# Substitutions in a minibinder against a BrnT family toxin

The binder covered a surface of a bacterial BrnT family toxin that ran from the N-terminal strand, across a largely hydrophobic patch, to a loop rich in charged residues. The 91-residue starting design met this surface with a short strand and two helices.

Target sequence: MEFEWDDEKNERNYLKHGVRFDDAMYVFEGPTIVRPDLRDYGTETRFVTFGHVDGRLLAVVHTWRGNVCRIISARKANKREQRAYHSALLGHAPDSAS

Starting design: QRRPRLTGEYAQKMLKIFLSYTKKMAPVVKEYKKLRRQLERALAEGKGADDPEVKRLRKEMAALERKLDEYGEEDPKAIRRLYLEYQKKNQ

Here is the predicted structure of the unmutated complex.
Amino acid sequence: MEFEWDDEKNERNYLKHGVRFDDAMYVFEGPTIVRPDLRDYGTETRFVTFGHVDGRLLAVVHTWRGNVCRIISARKANKREQRAYHSALLGHAPDSAS
Amino acid sequence: QRRPRLTGEYAQKMLKIFLSYTKKMAPVVKEYKKLRRQLERALAEGKGADDPEVKRLRKEMAALERKLDEYGEEDPKAIRRLYLEYQKKNQ
């Protein structure tokens, strides 16, 4: 999976949210949920992917440029988003019974 | 200039699922945004909630949201299934 981003936006995102896109791309190596970004006003379709990096649940806003994932922003997921992620995975991935 | 990349087998299979899922959703999101612009224009013109155009636009937008929700039910299942297979393979 290949990624791209604007380097200035990566720096601004780090200053604002404490998350680098270089770290955010690793959400795609674990279990994720994906939602369309219906509040975006741009012409390009955006998505929000939720997944863990270094024990933190991140919300990664991205779009597709062919097969390349363009990262637009990344931040820690809020408490409502954390509950939604947990609920979605519990419906399909219960803990081992023992 | 070299693009950042994830080269693992999991990431490559994940890419296929995401591209398939987002390709189906993209035209629906585009139509939703078109209707939203029409709704915002109608409201800016002073049309109220009881106006037939406002009612129609809200009804159509809600239908598109339901269609997107249907797609979103299958994606987490496919990703979770892939992740569980990957964990077993690495045990």

All structures and binding outcomes described here were predicted computationally, not measured. Each mutant was made from the template, meaning the best design so far, and compared with it.

1. Y21I/R36M. In the binder's first helix, Tyr21 hydrogen-bonded to the backbone of target Val34, and Arg36 to that of target Leu38 and Asp40. Predicted affinity held steady, and the template stayed. Ile21 and Met36 only packed against target Val34 and Tyr41, respectively, suggesting that those hydrogen bonds were dispensable.

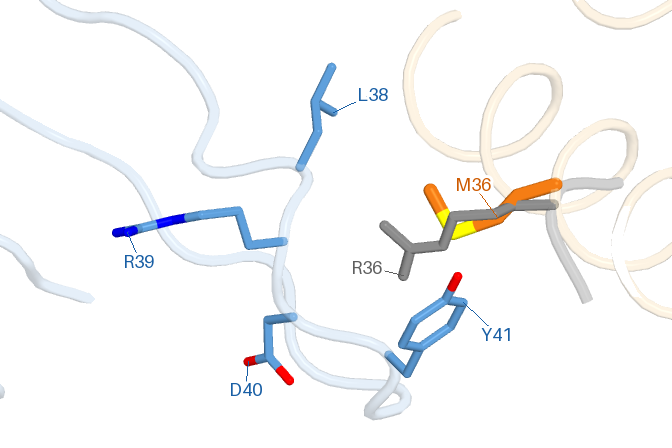
R36M near Leu38, Asp40 and Tyr41, with the old side chain gray, the new one orange and target residues blue. In every panel, a dashed line is a polar contact in that particular model; only those that persist from model to model count as bonds in the text.

2. E40Q/R80D. Binder Glu40 hydrogen-bonded to target Tyr41, while Arg80, in the second helix, grazed target Leu89. The mutant came out level in the prediction and was not kept. Gln40 made no lasting contact and Asp80 rested against Leu89, possibly an even trade.

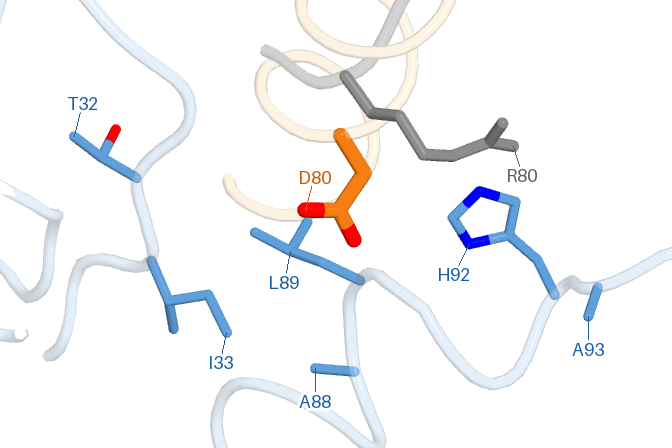
R80D with target Thr32, Ile33, Leu89 and His92.

3. R5M/L15I. Arg5, on the binder's strand, lay against target Glu2, and first-helix Leu15 against target Met1 and Trp64. Predicted affinity fell, so the pair was dropped. Both replacements kept their partners, leaving no clear explanation, although lost charge near Glu2 or a β-branched side chain in the helix may have mattered.

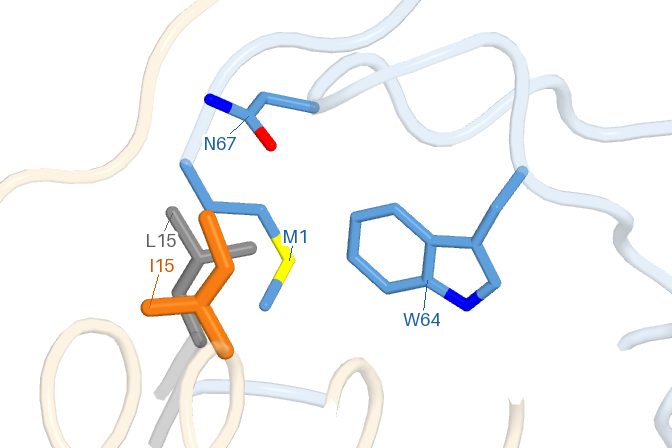
L15I with target Met1, Trp64 and Asn67.

4. M25W/R36V. Binder Met25, in the first helix, sat against target Pro36 and Phe47, while Arg36 bonded to the charged loop. The modelled interaction got much weaker, and the template stood. Trp25 also reached target Val34 and Arg35, Val36 only brushed target Tyr41, and binder Leu19 lost target Trp64. Since Arg36 had been replaceable earlier, the likelier culprit was the bulky indole displacing the helix.

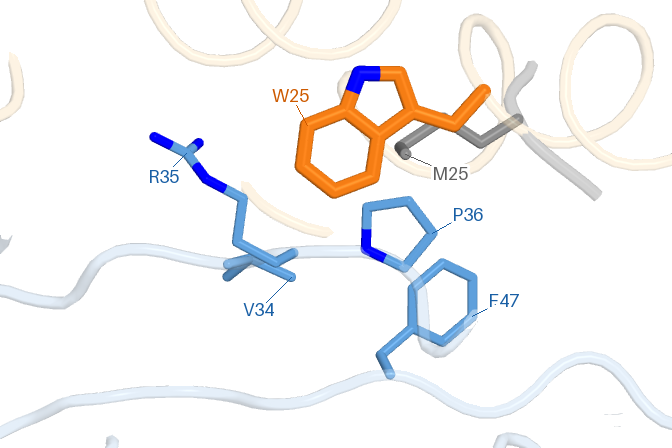
M25W with target Val34, Arg35, Pro36 and Phe47.

5. R3K/P4M. On the binder's strand, Arg3 formed a salt bridge with target Glu4, and Pro4 paired with the backbone of target Phe3. Predicted affinity hardly moved, and neither substitution was retained. The salt bridge went, but Met4 preserved the pairing and binder Arg2 added a backbone bond to target Trp5, perhaps compensating.

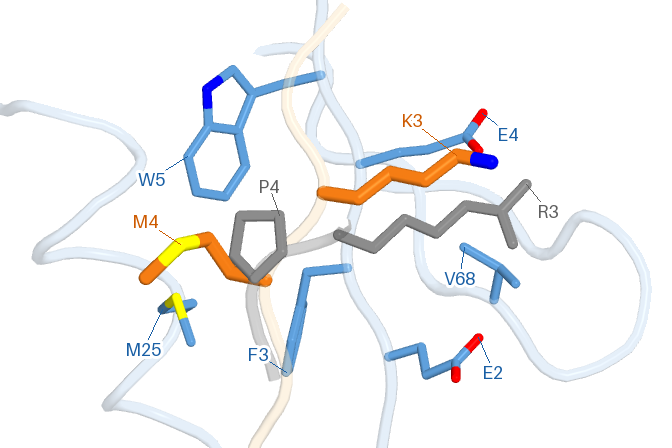
R3K/P4M with target Phe3, Glu4, Trp5 and Met25.

6. M14F/R36Y. First-helix Met14 lightly touched target Met1, Phe28, Gly30 and Thr32, and Arg36 held the target loop's backbone. The pair was predicted to impair binding and was discarded. Phe14 settled against Phe28 and Thr32, while Tyr36 kept only the packing on target Tyr41. Either ring may have fitted poorly, since losing Arg36's bonds had been tolerated before.

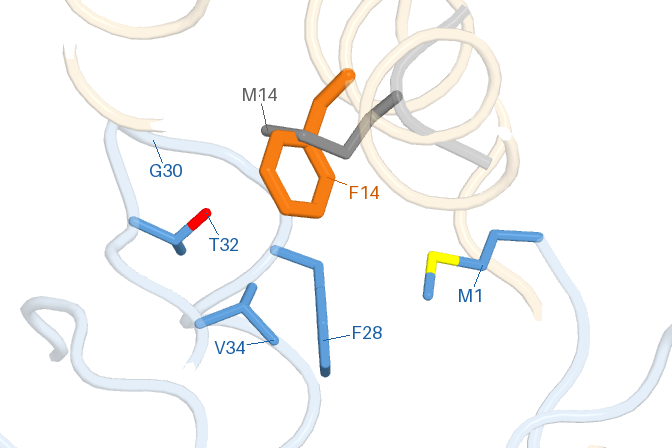
M14F with target Met1, Phe28, Gly30 and Thr32.

7. R36K/E65L. Binder Arg36 bonded to target Leu38 and Asp40, and second-helix Glu65 skimmed Leu38. The modelled interaction was essentially unchanged, as was the template. Both new side chains merely grazed Leu38, again suggesting that the arginine's bonds contributed little.

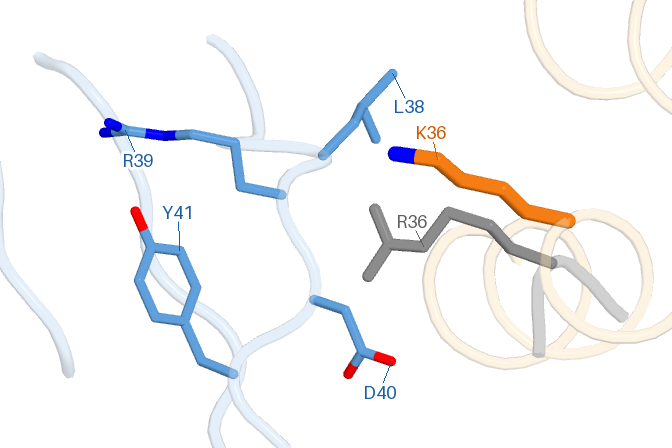
R36K with target Leu38, Asp40 and Tyr41.

8. K33R. First-helix Lys33 formed a salt bridge with target Asp40 and bonded to the backbone there and at Gly42. Predicted affinity stayed about the same, so the template kept lysine. Arg33 bonded instead to the backbone of target Asp37, Arg39 and Glu44, and binder Arg37 took over the salt bridge. The loop apparently accepted alternative polar arrangements.

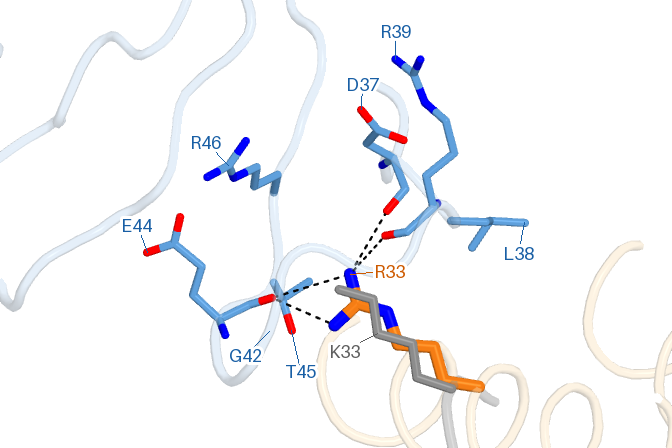
K33R with target Asp37, Arg39 and Glu44.

9. Y10E/Y21R. First-helix Tyr10 lay against target Glu29 and Gly30, bonding to the latter's backbone, and Tyr21 engaged target Val34. This mutant came out behind in the prediction and was set aside. Glu10 lost contact, Arg21 turned to target Thr32, and binder Leu6 lost its backbone bond to target Met1. Repulsion between Glu10 and Glu29 was a plausible contributor.

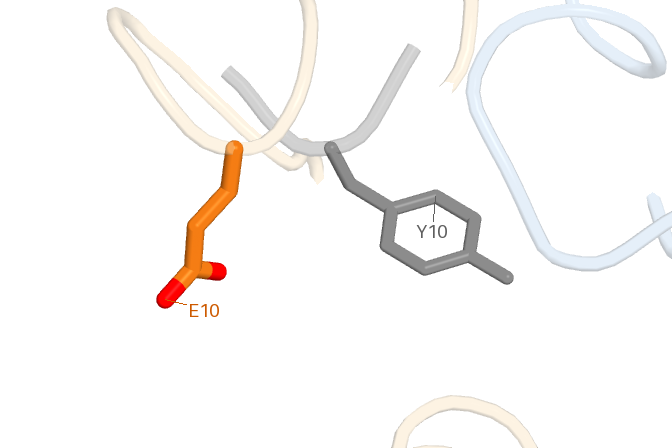
Y10E, with the old binder overlaid on the new pose and no target residue near enough to draw.

10. R3N/L6I. Binder Arg3 paired with target Glu4, while Leu6, on the same strand, nestled among target Phe3, Met25, Tyr26 and Glu29. No real change in binding was predicted, and the template remained. Asn3 hydrogen-bonded to target Glu2 and Ile6 kept all of leucine's contacts, so that site seemed to accept either isomer.

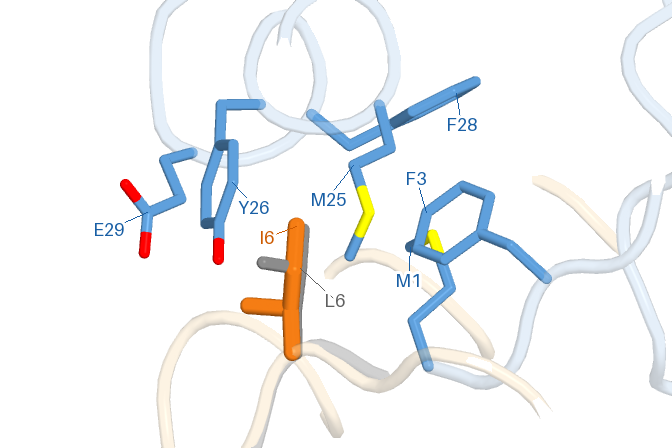
L6I with target Phe3, Met25, Tyr26 and Glu29.

11. Y21F/Y32Q. Binder Tyr21 bonded to target Val34, and Tyr32, further along the helix, covered target Leu38. Predicted affinity decreased sharply, and the pair was rejected. Phe21 shifted to target Phe47, Gln32 scarcely reached Leu38, and binder Val29 lost Leu38 too. Because isoleucine had been tolerated at position 21, uncovering Leu38 seemed the likelier cause, though it was not isolated.

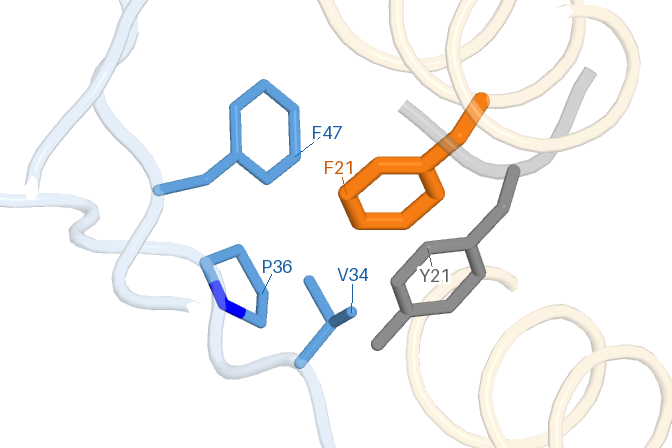
Y21F with target Val34, Pro36 and Phe47.

12. R2P/K33N. Arg2, in the binder's N-terminal loop, had no stable partner, while Lys33 engaged target Asp40 and Gly42. Predicted affinity rose, and this mutant became the template. Pro2 stayed free, Asn33 lay against Asp40, binder Arg37 took up the salt bridge, and binder Ile79 met target Thr32. A similar salt-bridge handover had brought no gain in mutant 8, so the contacts left the result largely unexplained.

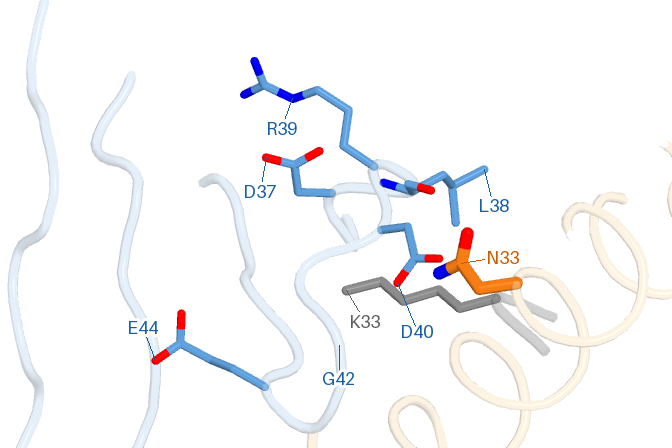
K33N with target Leu38, Asp40 and Gly42.

13. P4G/F18Y. Binder Pro4 touched target Phe3, Trp5 and Met25, and first-helix Phe18 sat among target Phe28, Val34, Thr49 and Trp64. The modelled interaction got stronger, and both substitutions were carried forward. Tyr18 kept most of that packing and hydrogen-bonded to target Thr32 and Thr49. Gly4 retained only its backbone bond to Phe3, which binder Arg3 now also paired with. The added hydroxyl, better strand pairing or both may have helped.

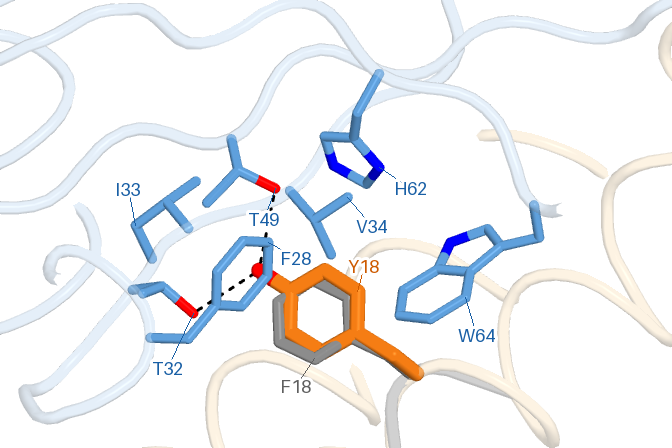
F18Y with target Phe28, Thr32, Thr49 and Trp64.

14. M25R/R37M. Binder Met25 rested on target Pro36 and Phe47, and Arg37 paired with target Asp40. Predicted affinity fell steeply, leaving the template in place. The mutant could not be placed reliably on the target, so its contacts were unknown. Burying a charge in a hydrophobic patch or removing the salt bridge could have been responsible.

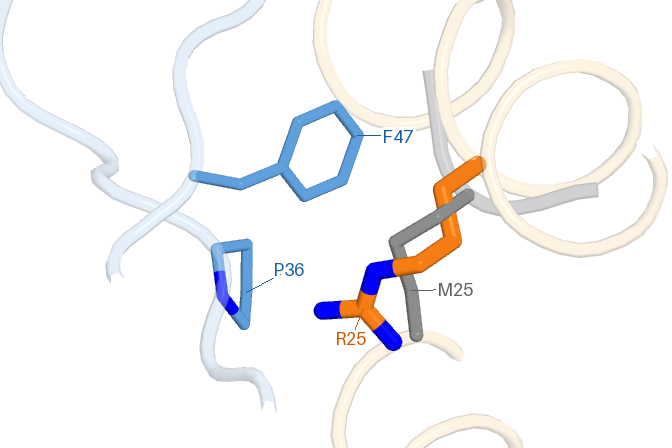
M25R with target Pro36 and Phe47.

15. E73F/P76A/R80L. In the second helix, Glu73 had no steady partner, Pro76 touched target Ile33, and Arg80 touched target Leu89. The trio came out ahead in the prediction and entered the template. Phe73 made no stable contact, Ala76 kept Ile33, and Leu80 moved onto target Pro31. Removing a proline may have steadied the helix, and leucine suited its nonpolar neighbor, but the contributions could not be separated.

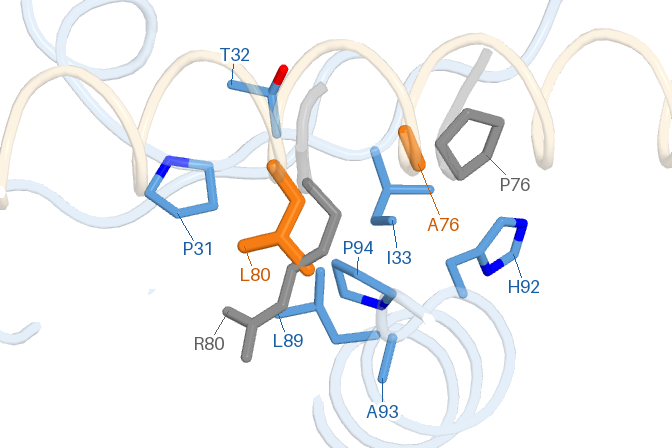
P76A/R80L with target Pro31, Ile33 and Leu89.

16. M14Q. Binder Met14 now lay against target Met1, Phe28 and Thr32. With predicted affinity about equal, methionine was retained. Gln14 lost Thr32 but bonded to the backbone of Phe28, perhaps offsetting the cost of burying an amide.

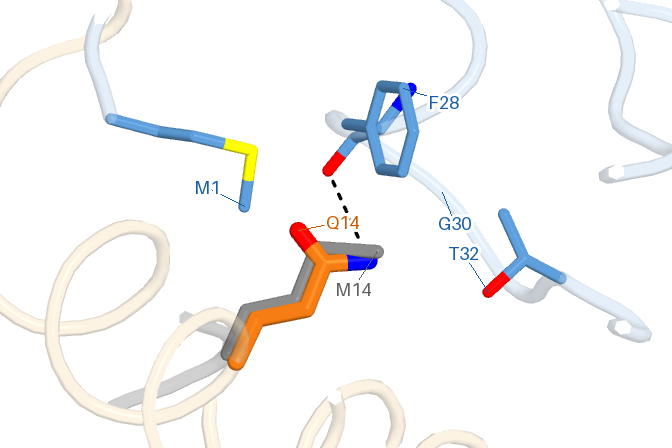
M14Q with target Met1, Phe28 and Thr32.

17. L68A/E74K. Second-helix Leu68 touched target Pro36, whereas Glu74 had no regular contact. The prediction showed no appreciable difference, and the template was kept. Ala68 still reached Pro36 and Lys74 stayed free. Binder Tyr21 gained packing on target Val34, Arg35 and Pro36, possibly making up for the smaller side chain.

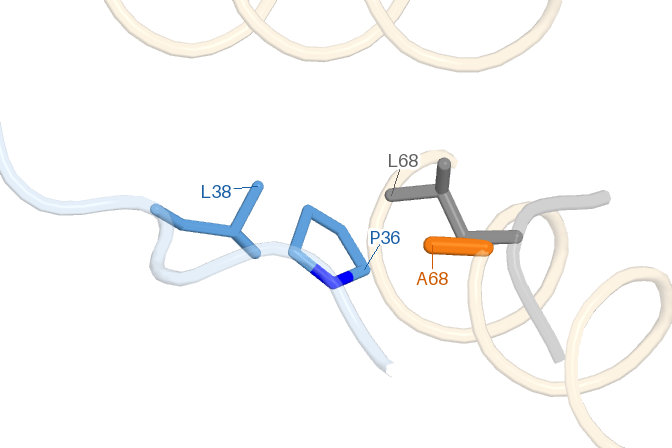
L68A with target Pro36 and Leu38.

18. D75Q. Second-helix Asp75 lay against target Val34. The substitution was predicted to improve binding and was adopted. Gln75 kept that contact, while binder Tyr10, Tyr18 and Ile79 gained contacts with target Glu29, Met1 and Pro31, respectively, and binder Met14 lost its packing. A neutral, helix-friendly side chain probably suited the nonpolar valine better than a carboxylate did.

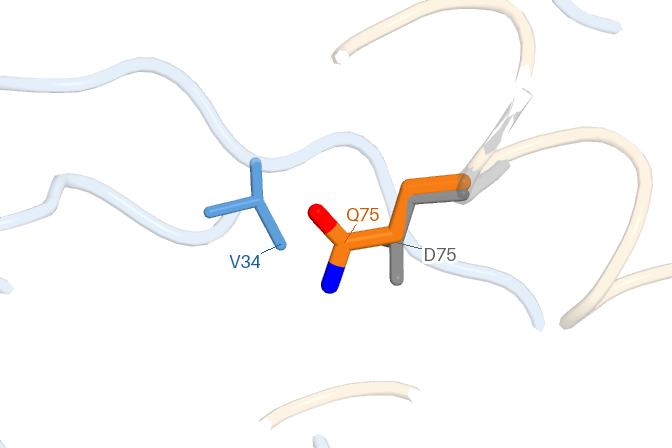
D75Q with target Val34.

Mutant 18 was the best design overall. It carried R2P/P4G/F18Y/K33N/E73F/D75Q/P76A/R80L and came out far ahead of the starting design in the prediction, with a confidently modelled interface.

Final design: QPRGRLTGEYAQKMLKIYLSYTKKMAPVVKEYNKLRRQLERALAEGKGADDPEVKRLRKEMAALERKLDEYGFEQAKAILRLYLEYQKKNQ

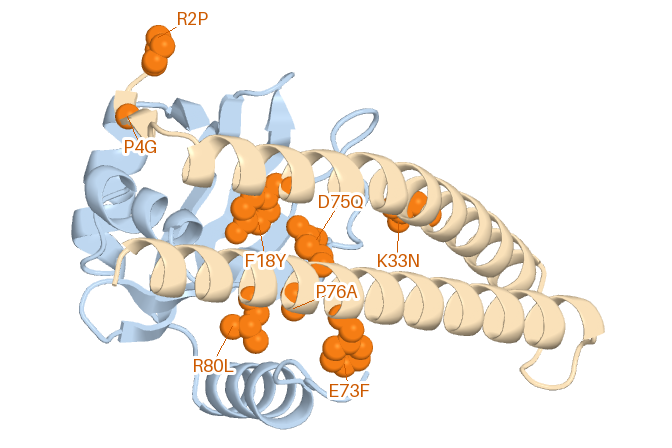
The final complex, with the target pale blue, the binder pale orange and side chains that differ from the start as orange spheres.

The predictions favored a binder strand paired with the backbone of target Met1 and Phe3, with leucine or isoleucine at binder position 6. The first helix carried the central interface: Tyr10 beside target Glu29, Leu15, Leu19 and Thr22 around target Trp64, and an aromatic ring at position 18, where tyrosine could also bond to target Thr32. Further along, binder Met25 covered target Pro36 and Phe47, and binder Val29 and Tyr32 covered target Leu38. In the second helix, the predictions preferred uncharged residues facing target Pro31 to Val34, though only Gln75 was tested alone. Hydrogen bonds from binder positions 21, 33, 36 and 40 appeared replaceable.

The largest predicted losses came with tryptophan or arginine at binder position 25 and glutamine at 32. Smaller ones accompanied Y10E/Y21R, R5M/L15I and M14F/R36Y. All arose in double mutants, so individual blame remained uncertain, but the pattern argued against crowding, charging or uncovering the target's hydrophobic surface.